Q: The target is a DUF4352 domain-containing protein from Helcococcus kunzii, possibly a single domain of it: MSGEYLGNRIDFNLKLKNLTRGEKGKKKTLESNQFNEFDKNEEALIFDVDYKLVKYEPEDDRPYLVSDSDFKYFKSDFSEYRSNNYLSIDNNLHAKVYEGGETTGKVGLVIPKDDNGYLVYKDSLWFKIK

The starting nanobody is: QVQLVESGGGLVQAGGSLRLSCAASGATISDLDMTWFRQAPGKEREFVAAVRSSNGRTTYLPSVKGRFTISRDNAKNTVYLQMSSLKPEDTAVYYCGGLADVDSDDDDLWSYWGQGTQVTVSS

Folding the sequences together gives this model.
């Protein structure tokens, strides 16, 4: 996979695992933090990420930040869904990595019920959600 | 290996028409949500049109609705964007995309993108 960050080309591997949505997903988020909240028409999408930074050559040798905040949900009408509720989950994806580095973590999103939309990474990689 | 190859771009006068094509190989377009995005210089990439694999429903950027039509020819494994009543603000590189289901038992990433075709609309 290739992209750009702060004017520098990056190459990376991104693997999504254990995608869970609906009431099962909601249950997983509540097990992590019982105070996570959902509106009536909302459920959760939760998944694991494996990330490897393959190539990243910034001029100042700074690390690359891999973050769960880089994931968004877009509805089936291609509009972004933004919940007023934010999830707090254990082991969330958030790490600085250098070239050749790897990290893992969880991502949790509050999403609308009854919509088969898209998971989007860094506004460029789109994944259809069932 | 999946490839998406766009064609049909070019220079056209305002009010004119173009048809973009996106030929797919290595995947069957009827299994994918097929989409067009565009990016003008100095601007963010924006959604233009899509057709869902499951039910054929189409979705359009509001500013192109009524002027652009997305369609599929499954026999040719090709997606089209028919553009009419073109305006200078439609000037951009147009990208074809194919979006597949994420499978939790399969670690493959399932979005496919072409390299783009330039559309330039002169006033």
């Amino acid at each position: 996979m290739s992209g750009e960050y702060l004017g520098n080309r990056i190459d990376f591997n991104l693997k999504l695992k254990n995608l869970t949505r609906g009431e099962k997903g909601k249950k997983k988020t509540l097990e992590s933090n019982q105070f996570n909240e959902f509106d009536k028409n909302e459920e959760a999408l939760i998944f694991d990420v494996d990330y490897k930074l393959v190539k990243y050559e910034p001029e100042d040798d700074r690390p690359y930040l891999v973050s769960d905040s880089d994931f968004k949900y877009f509805k089936s009408d291609f509009s972004e869904y933004r919940s007023n509720n934010y999830l707090s989950i254990d082991n969330n994806l958030h790490a600085k990595v250098y070239e050749g580095g790897e990290t893992t973590g969880k991502v949790g999103l509050v999403i609308p019920k009854d919509d088969n939309g898209y998971l989007v990474y860094k506004d460029s990689l789109w994944f259809k959600i069932k | 290996q999946v490839q998406l190859v766009e064609s049909g771009g070019g220079l056209v006068q305002a009010g004119g028409s173009l048809r973009l094509s996106c030929a797919a190989s290595g995947a069957t377009i009827s299994d994918l949500d097929m989409t067009w995005f565009r990016q003008a210089p100095g601007k963010e990439r924006e959604f233009v049109a899509a057709v869902r694999s499951s039910n054929g429903r189409t979705t359009y950027l509001p500013s192109v609705k009524g002027r652009f039509t997305i369609s599929r020819d499954n026999a040719k494994n090709t997606v089209y964007l028919q553009m009419s009543s073109l305006k200078p603000e439609d000037t951009a590189v147009y990208y074809c995309g194919g979006l597949a289901d994420v499978d939790s038992d399969d670690d493959d990433l399932w979005s496919y993108w072409g390299q783009g075709t330039q559309v330039t609309v002169s006033s």

Where do they meet?

A: The site centres on target strand residues S124 to K128, with Y118 and loop residues L19, F78 and K130. The binder reaches it through CDR3, with help from CDR1, CDR2 and the framework. Numbering runs sequentially along each chain. Every structure and binding effect here is computed, not measured.

Q: What happens with binder substitutions S53→T, L109→V and S111→I?

A: This mutant comes out far behind in the prediction. Originally, S53 in CDR2 hydrogen-bonds to target K128, while in CDR3, L109 rests on target F127 and S111 hydrogen-bonds to the backbone of target W126. No reliable pose emerges, so the cause is unclear. The starting design remains the parent sequence.

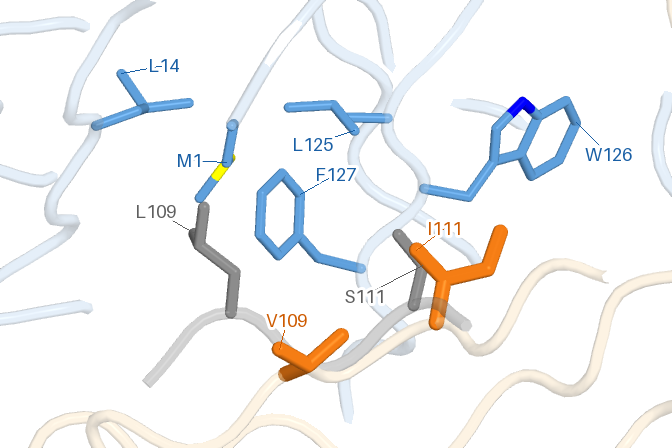
S111→I and L109→V near target L125, W126 and F127, with old side chains gray, new ones orange and target residues blue. The close-ups each come from a single predicted structure, whose polar contacts are dashed; the text counts only contacts that most of the models share.

Q: And D101→W, in CDR3?

A: It is predicted to be harmful and is dropped. D101 forms salt bridges with target K128 and K130. Tryptophan removes that charge and adds bulk, but its placement is too uncertain to say which matters.

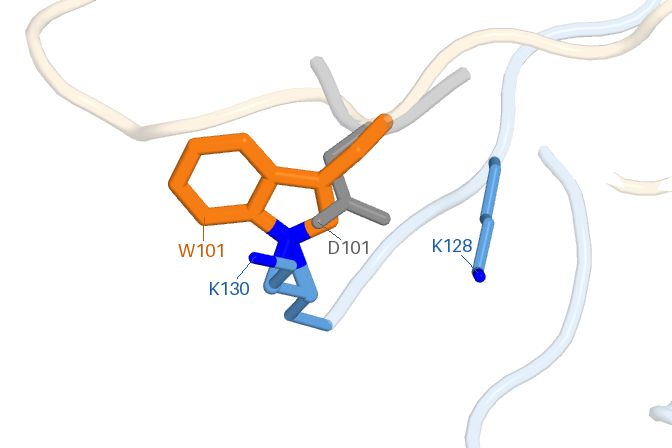
D101→W beside target K128 and K130.

Q: What about A100→G, D101→L, L109→Q and W110→F, all in CDR3?

A: Together they are predicted to be helpful, and this becomes the parent sequence. G100 keeps the backbone hydrogen bond to target K128. L101 trades the salt bridges for packing against target K128, I129 and K130, so an acid is not essential here. Q109 largely leaves target F127, while F110 settles against it and target M1, where tryptophan made little contact. No substitution can be credited alone.

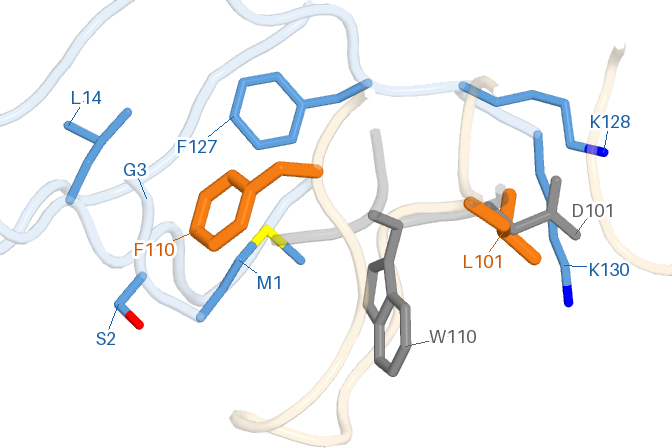
W110→F and D101→L with target M1, F127, K128 and K130.

Q: How does G100→Y fare?

A: It falls far behind in the prediction and is discarded. No dependable pose results. Glycine and alanine both allow backbone pairing with target K128, so a large ring may simply not fit.

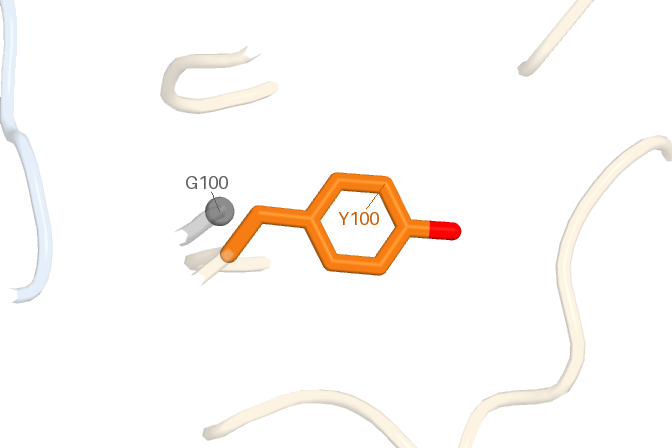
G100→Y, with no target residue near enough to draw.

Q: What do L99→I and D107→S do in CDR3?

A: The pair comes out ahead in the prediction and is kept. L99 touches target F78, Y118 and W126; isoleucine, branching closer to the backbone, also reaches F127 and K128. Neither residue at 107 contacts the target consistently. Target F78 also exchanges binder T35 for F37 as a neighbour.

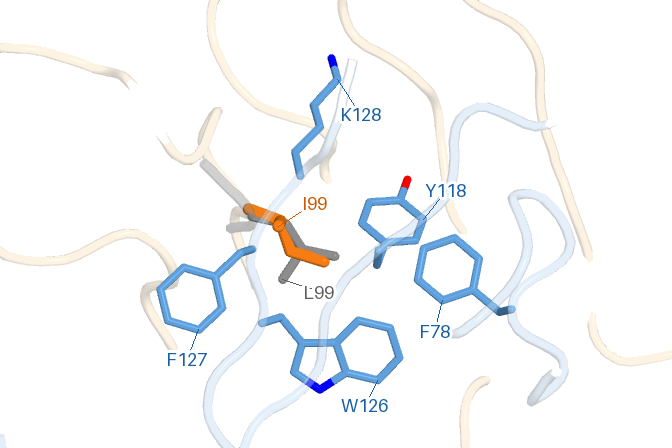
L99→I among target F78, Y118, W126, F127 and K128.

Q: And S54→D, in CDR2?

A: This is predicted to be helpful and joins the parent sequence. Serine only brushes target K128, whereas aspartate forms a salt bridge with it, plausibly explaining the gain. Binder R52 also picks up a hydrogen bond to target Y118, though V102 loses contact with target L16.

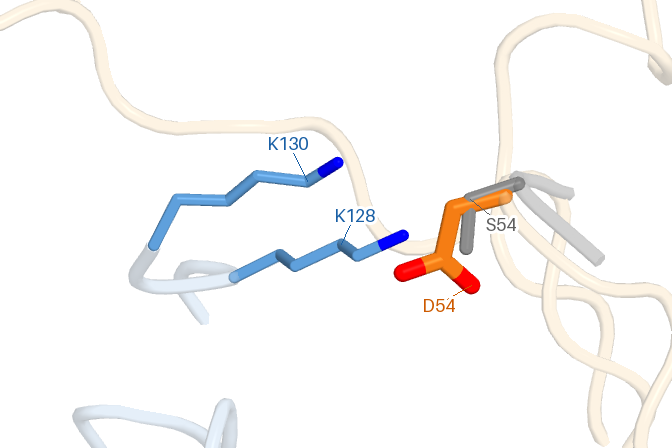
S54→D near target K128 and K130.

Q: What follows from I99→L?

A: The mutant comes out behind in the prediction, so isoleucine stays. Leucine loses target F127 and K128, and the D54 salt bridge disappears. Since the two side chains are isomers, shape appears to matter here.

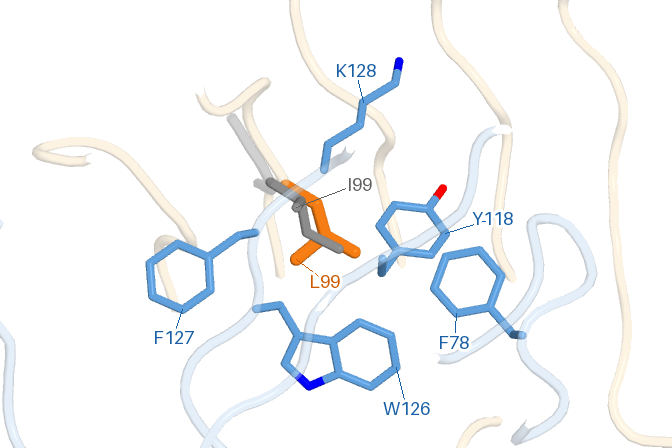
I99→L with target F78, Y118, W126, F127 and K128.

Q: How about I99→F, L101→N and F110→V?

A: They are predicted to be harmless, with no real gain, and are not kept. F99 retains only target Y118 and W126, N101 still lies against target K128 and K130, and V110 holds target F127 but loses M1. The D54 salt bridge goes too. The contacts do not explain why these losses cost so little.

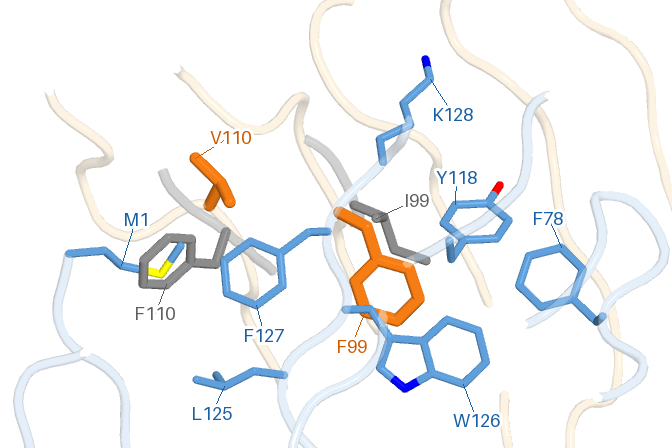
I99→F and F110→V near target M1, Y118, W126 and F127.

Q: And I99→V, L101→I and S111→G?

A: This set is predicted to be very harmful and is dropped. The shorter V99 misses target F78, while I101 keeps both target lysines. G111 bonds to target W126 through its backbone but loses serine's packing. Binder F37 also leaves target F78, and D54 loses its salt bridge. Blame cannot be assigned to one substitution.

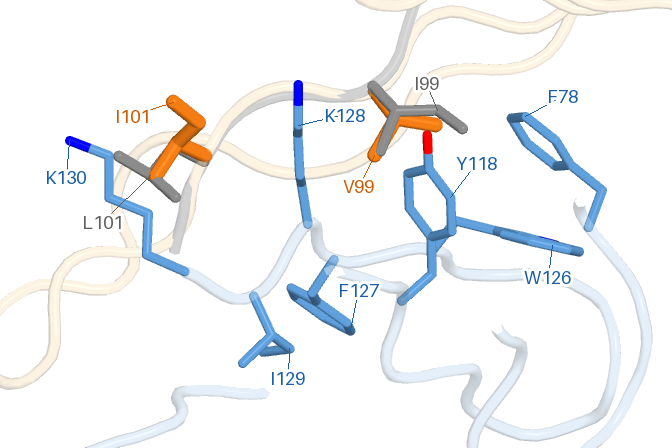
I99→V and L101→I with target F78, W126, K128 and K130.

Q: What is the effect of S53→L and S111→I?

A: They come out far behind in the prediction, leaving the parent sequence unchanged. Leucine cannot make serine's hydrogen bond to target K128. I111 touches target L125 and W126 but loses the bond to the W126 backbone, and framework W113 comes off that target residue. Added hydrophobic contact seems a poor replacement.

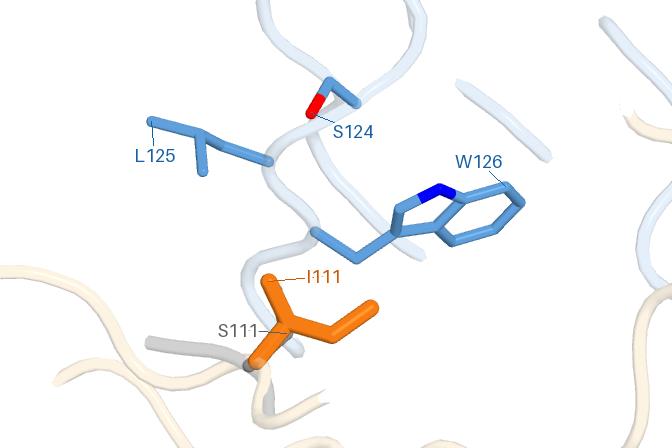
S111→I beside target S124, L125 and W126.

Q: What about V102→M and S111→W, in CDR3?

A: The pair is predicted to be harmful and is not kept. M102 preserves backbone pairing with target K128 and contact with L19 and F127, but swaps I129 for L16. W111 lies against target L125 and W126 without serine's hydrogen bond. Binder W113 again loses its contact, perhaps crowded out, and the D54 salt bridge is lost.

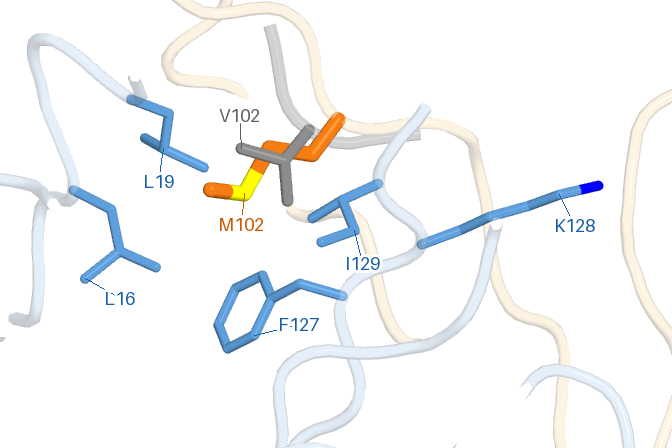
V102→M among target L16, L19, F127, K128 and I129.

Q: And D33→F, in CDR1?

A: It lands far behind in the prediction and is discarded. D33 hydrogen-bonds to target Y118 and forms a salt bridge with K128. The mutant has no trustworthy pose, but phenylalanine can make neither bond, a likely reason for the drop.

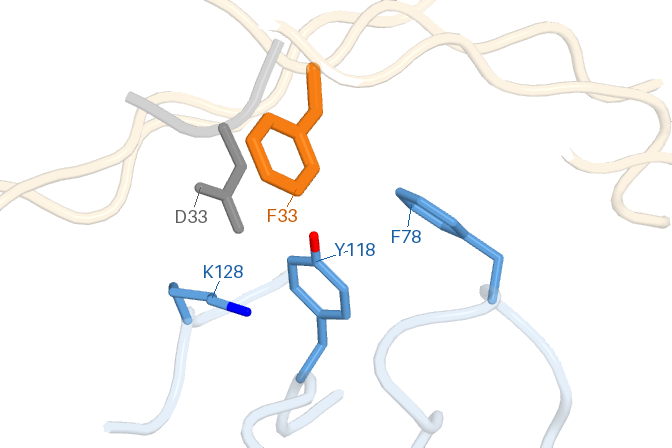
D33→F near target F78, Y118 and K128.

Q: How do R52→H in CDR2 and D106→N in CDR3 fare?

A: They are predicted to be harmless, roughly level with the parent sequence, which stays. H52 keeps the hydrogen bond to target Y118 and removes arginine's positive charge from beside K128, but gives up a bond to the target N116 backbone. N106 lies against target K15 and K17, where aspartate only grazed K15. Gains and losses may cancel.

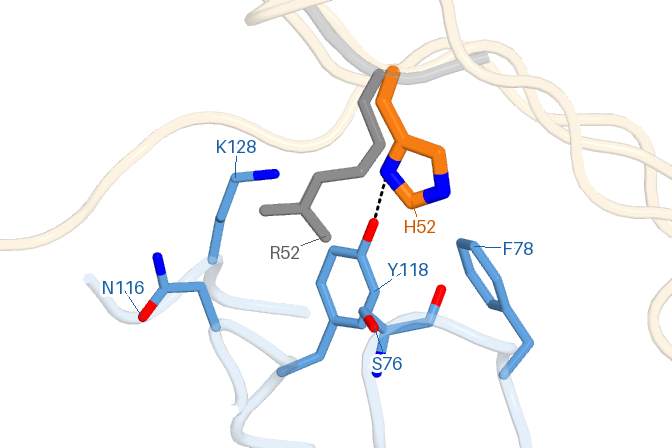
R52→H with target N116, Y118 and K128.

Q: What about S53→H and S111→Y?

A: This mutant comes out behind in the prediction and is dropped. H53 still hydrogen-bonds to target K128, so suspicion falls on Y111. It touches target L125 and W126 but loses serine's hydrogen bond, and binder W113 and F37 lose contacts with target W126 and F78, respectively.

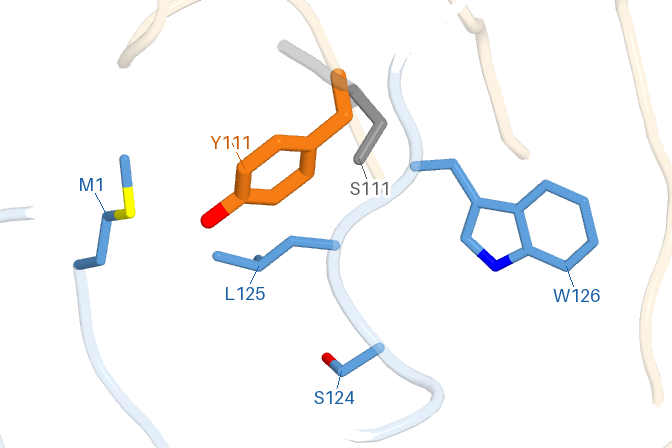
S111→Y near target S124, L125 and W126.

Q: And R52→H with S104→Y and F110→R?

A: The combination is predicted to be helpful and becomes the parent sequence. In CDR3, S104 hardly meets the target. Y104 lies against target L19 and R21, pairs its backbone with N18 and L19, and hydrogen-bonds to the K130 backbone. Binder D105 also pairs with target N18. H52 keeps target Y118, and R110 keeps target F127 but loses M1. The wider interface around Y104 is a plausible cause, though it is not isolated.

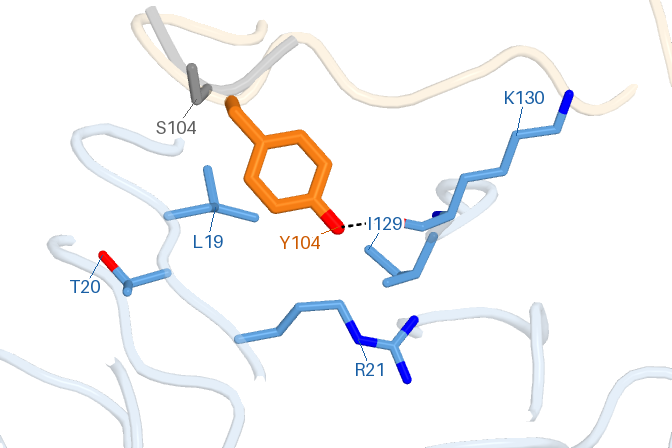
S104→Y with target L19, R21 and K130.

Q: What does I99→L do in this background?

A: It is predicted to be very harmful, so isoleucine stays. Leucine again loses target F127 and K128, and binder R110 also leaves F127, reinforcing the inference that branching position matters.

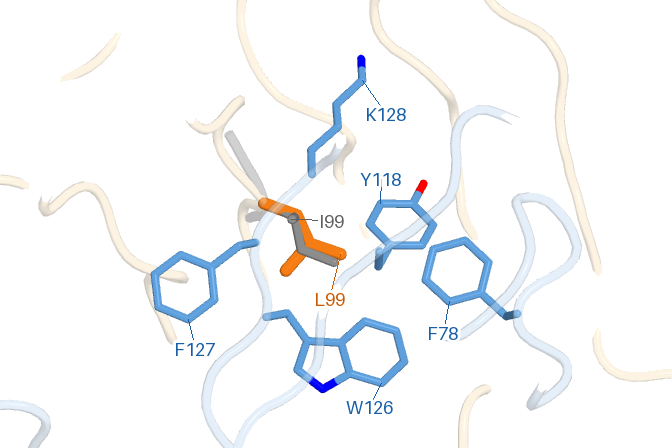
I99→L among target F78, Y118, W126, F127 and K128.

Q: Which design is best overall?

A: The one carrying R52→H, S54→D, L99→I, A100→G, D101→L, S104→Y, D107→S, L109→Q and W110→R comes out far ahead of the start in the prediction, with a confidently modelled interface: QVQLVESGGGLVQAGGSLRLSCAASGATISDLDMTWFRQAPGKEREFVAAVHSDNGRTTYLPSVKGRFTISRDNAKNTVYLQMSSLKPEDTAVYYCGGIGLVDYDDSDQRSYWGQGTQVTVSS

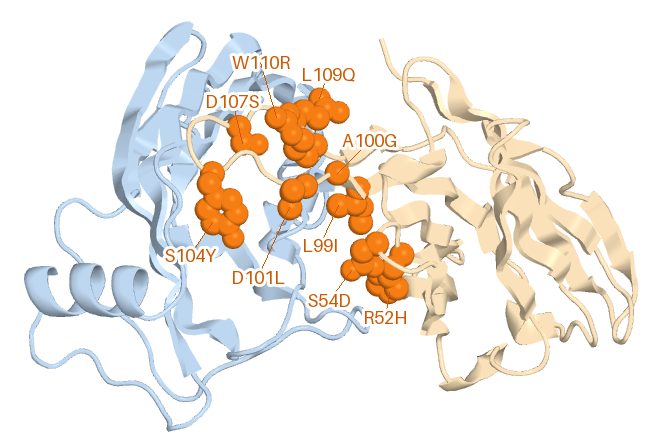
The final complex, target pale blue and binder pale orange, with side chains that differ from the start as orange spheres.

Q: What does this target want from a binder?

A: The predictions favor a CDR3 that pairs its backbone with target K128 and, through residues 104, 105 and 107, with target L16, N18 and L19. They favor isoleucine at binder 99 among the target's aromatics, a small residue at 100, valine at 102, tyrosine at 104 and serine at 111. Framework F37, F47 and W113 supply aromatic packing on target F78 and W126.

Around target K128, they favor acids: D33 above all, and D54, although its salt bridge is absent from the final model. Binder positions 52, 101 and 110 appear more flexible. The things to avoid are leucine at 99, large rings at 33, 100 and 101, and probably any replacement of S111, since every mutant changing it falls behind, though always alongside other substitutions.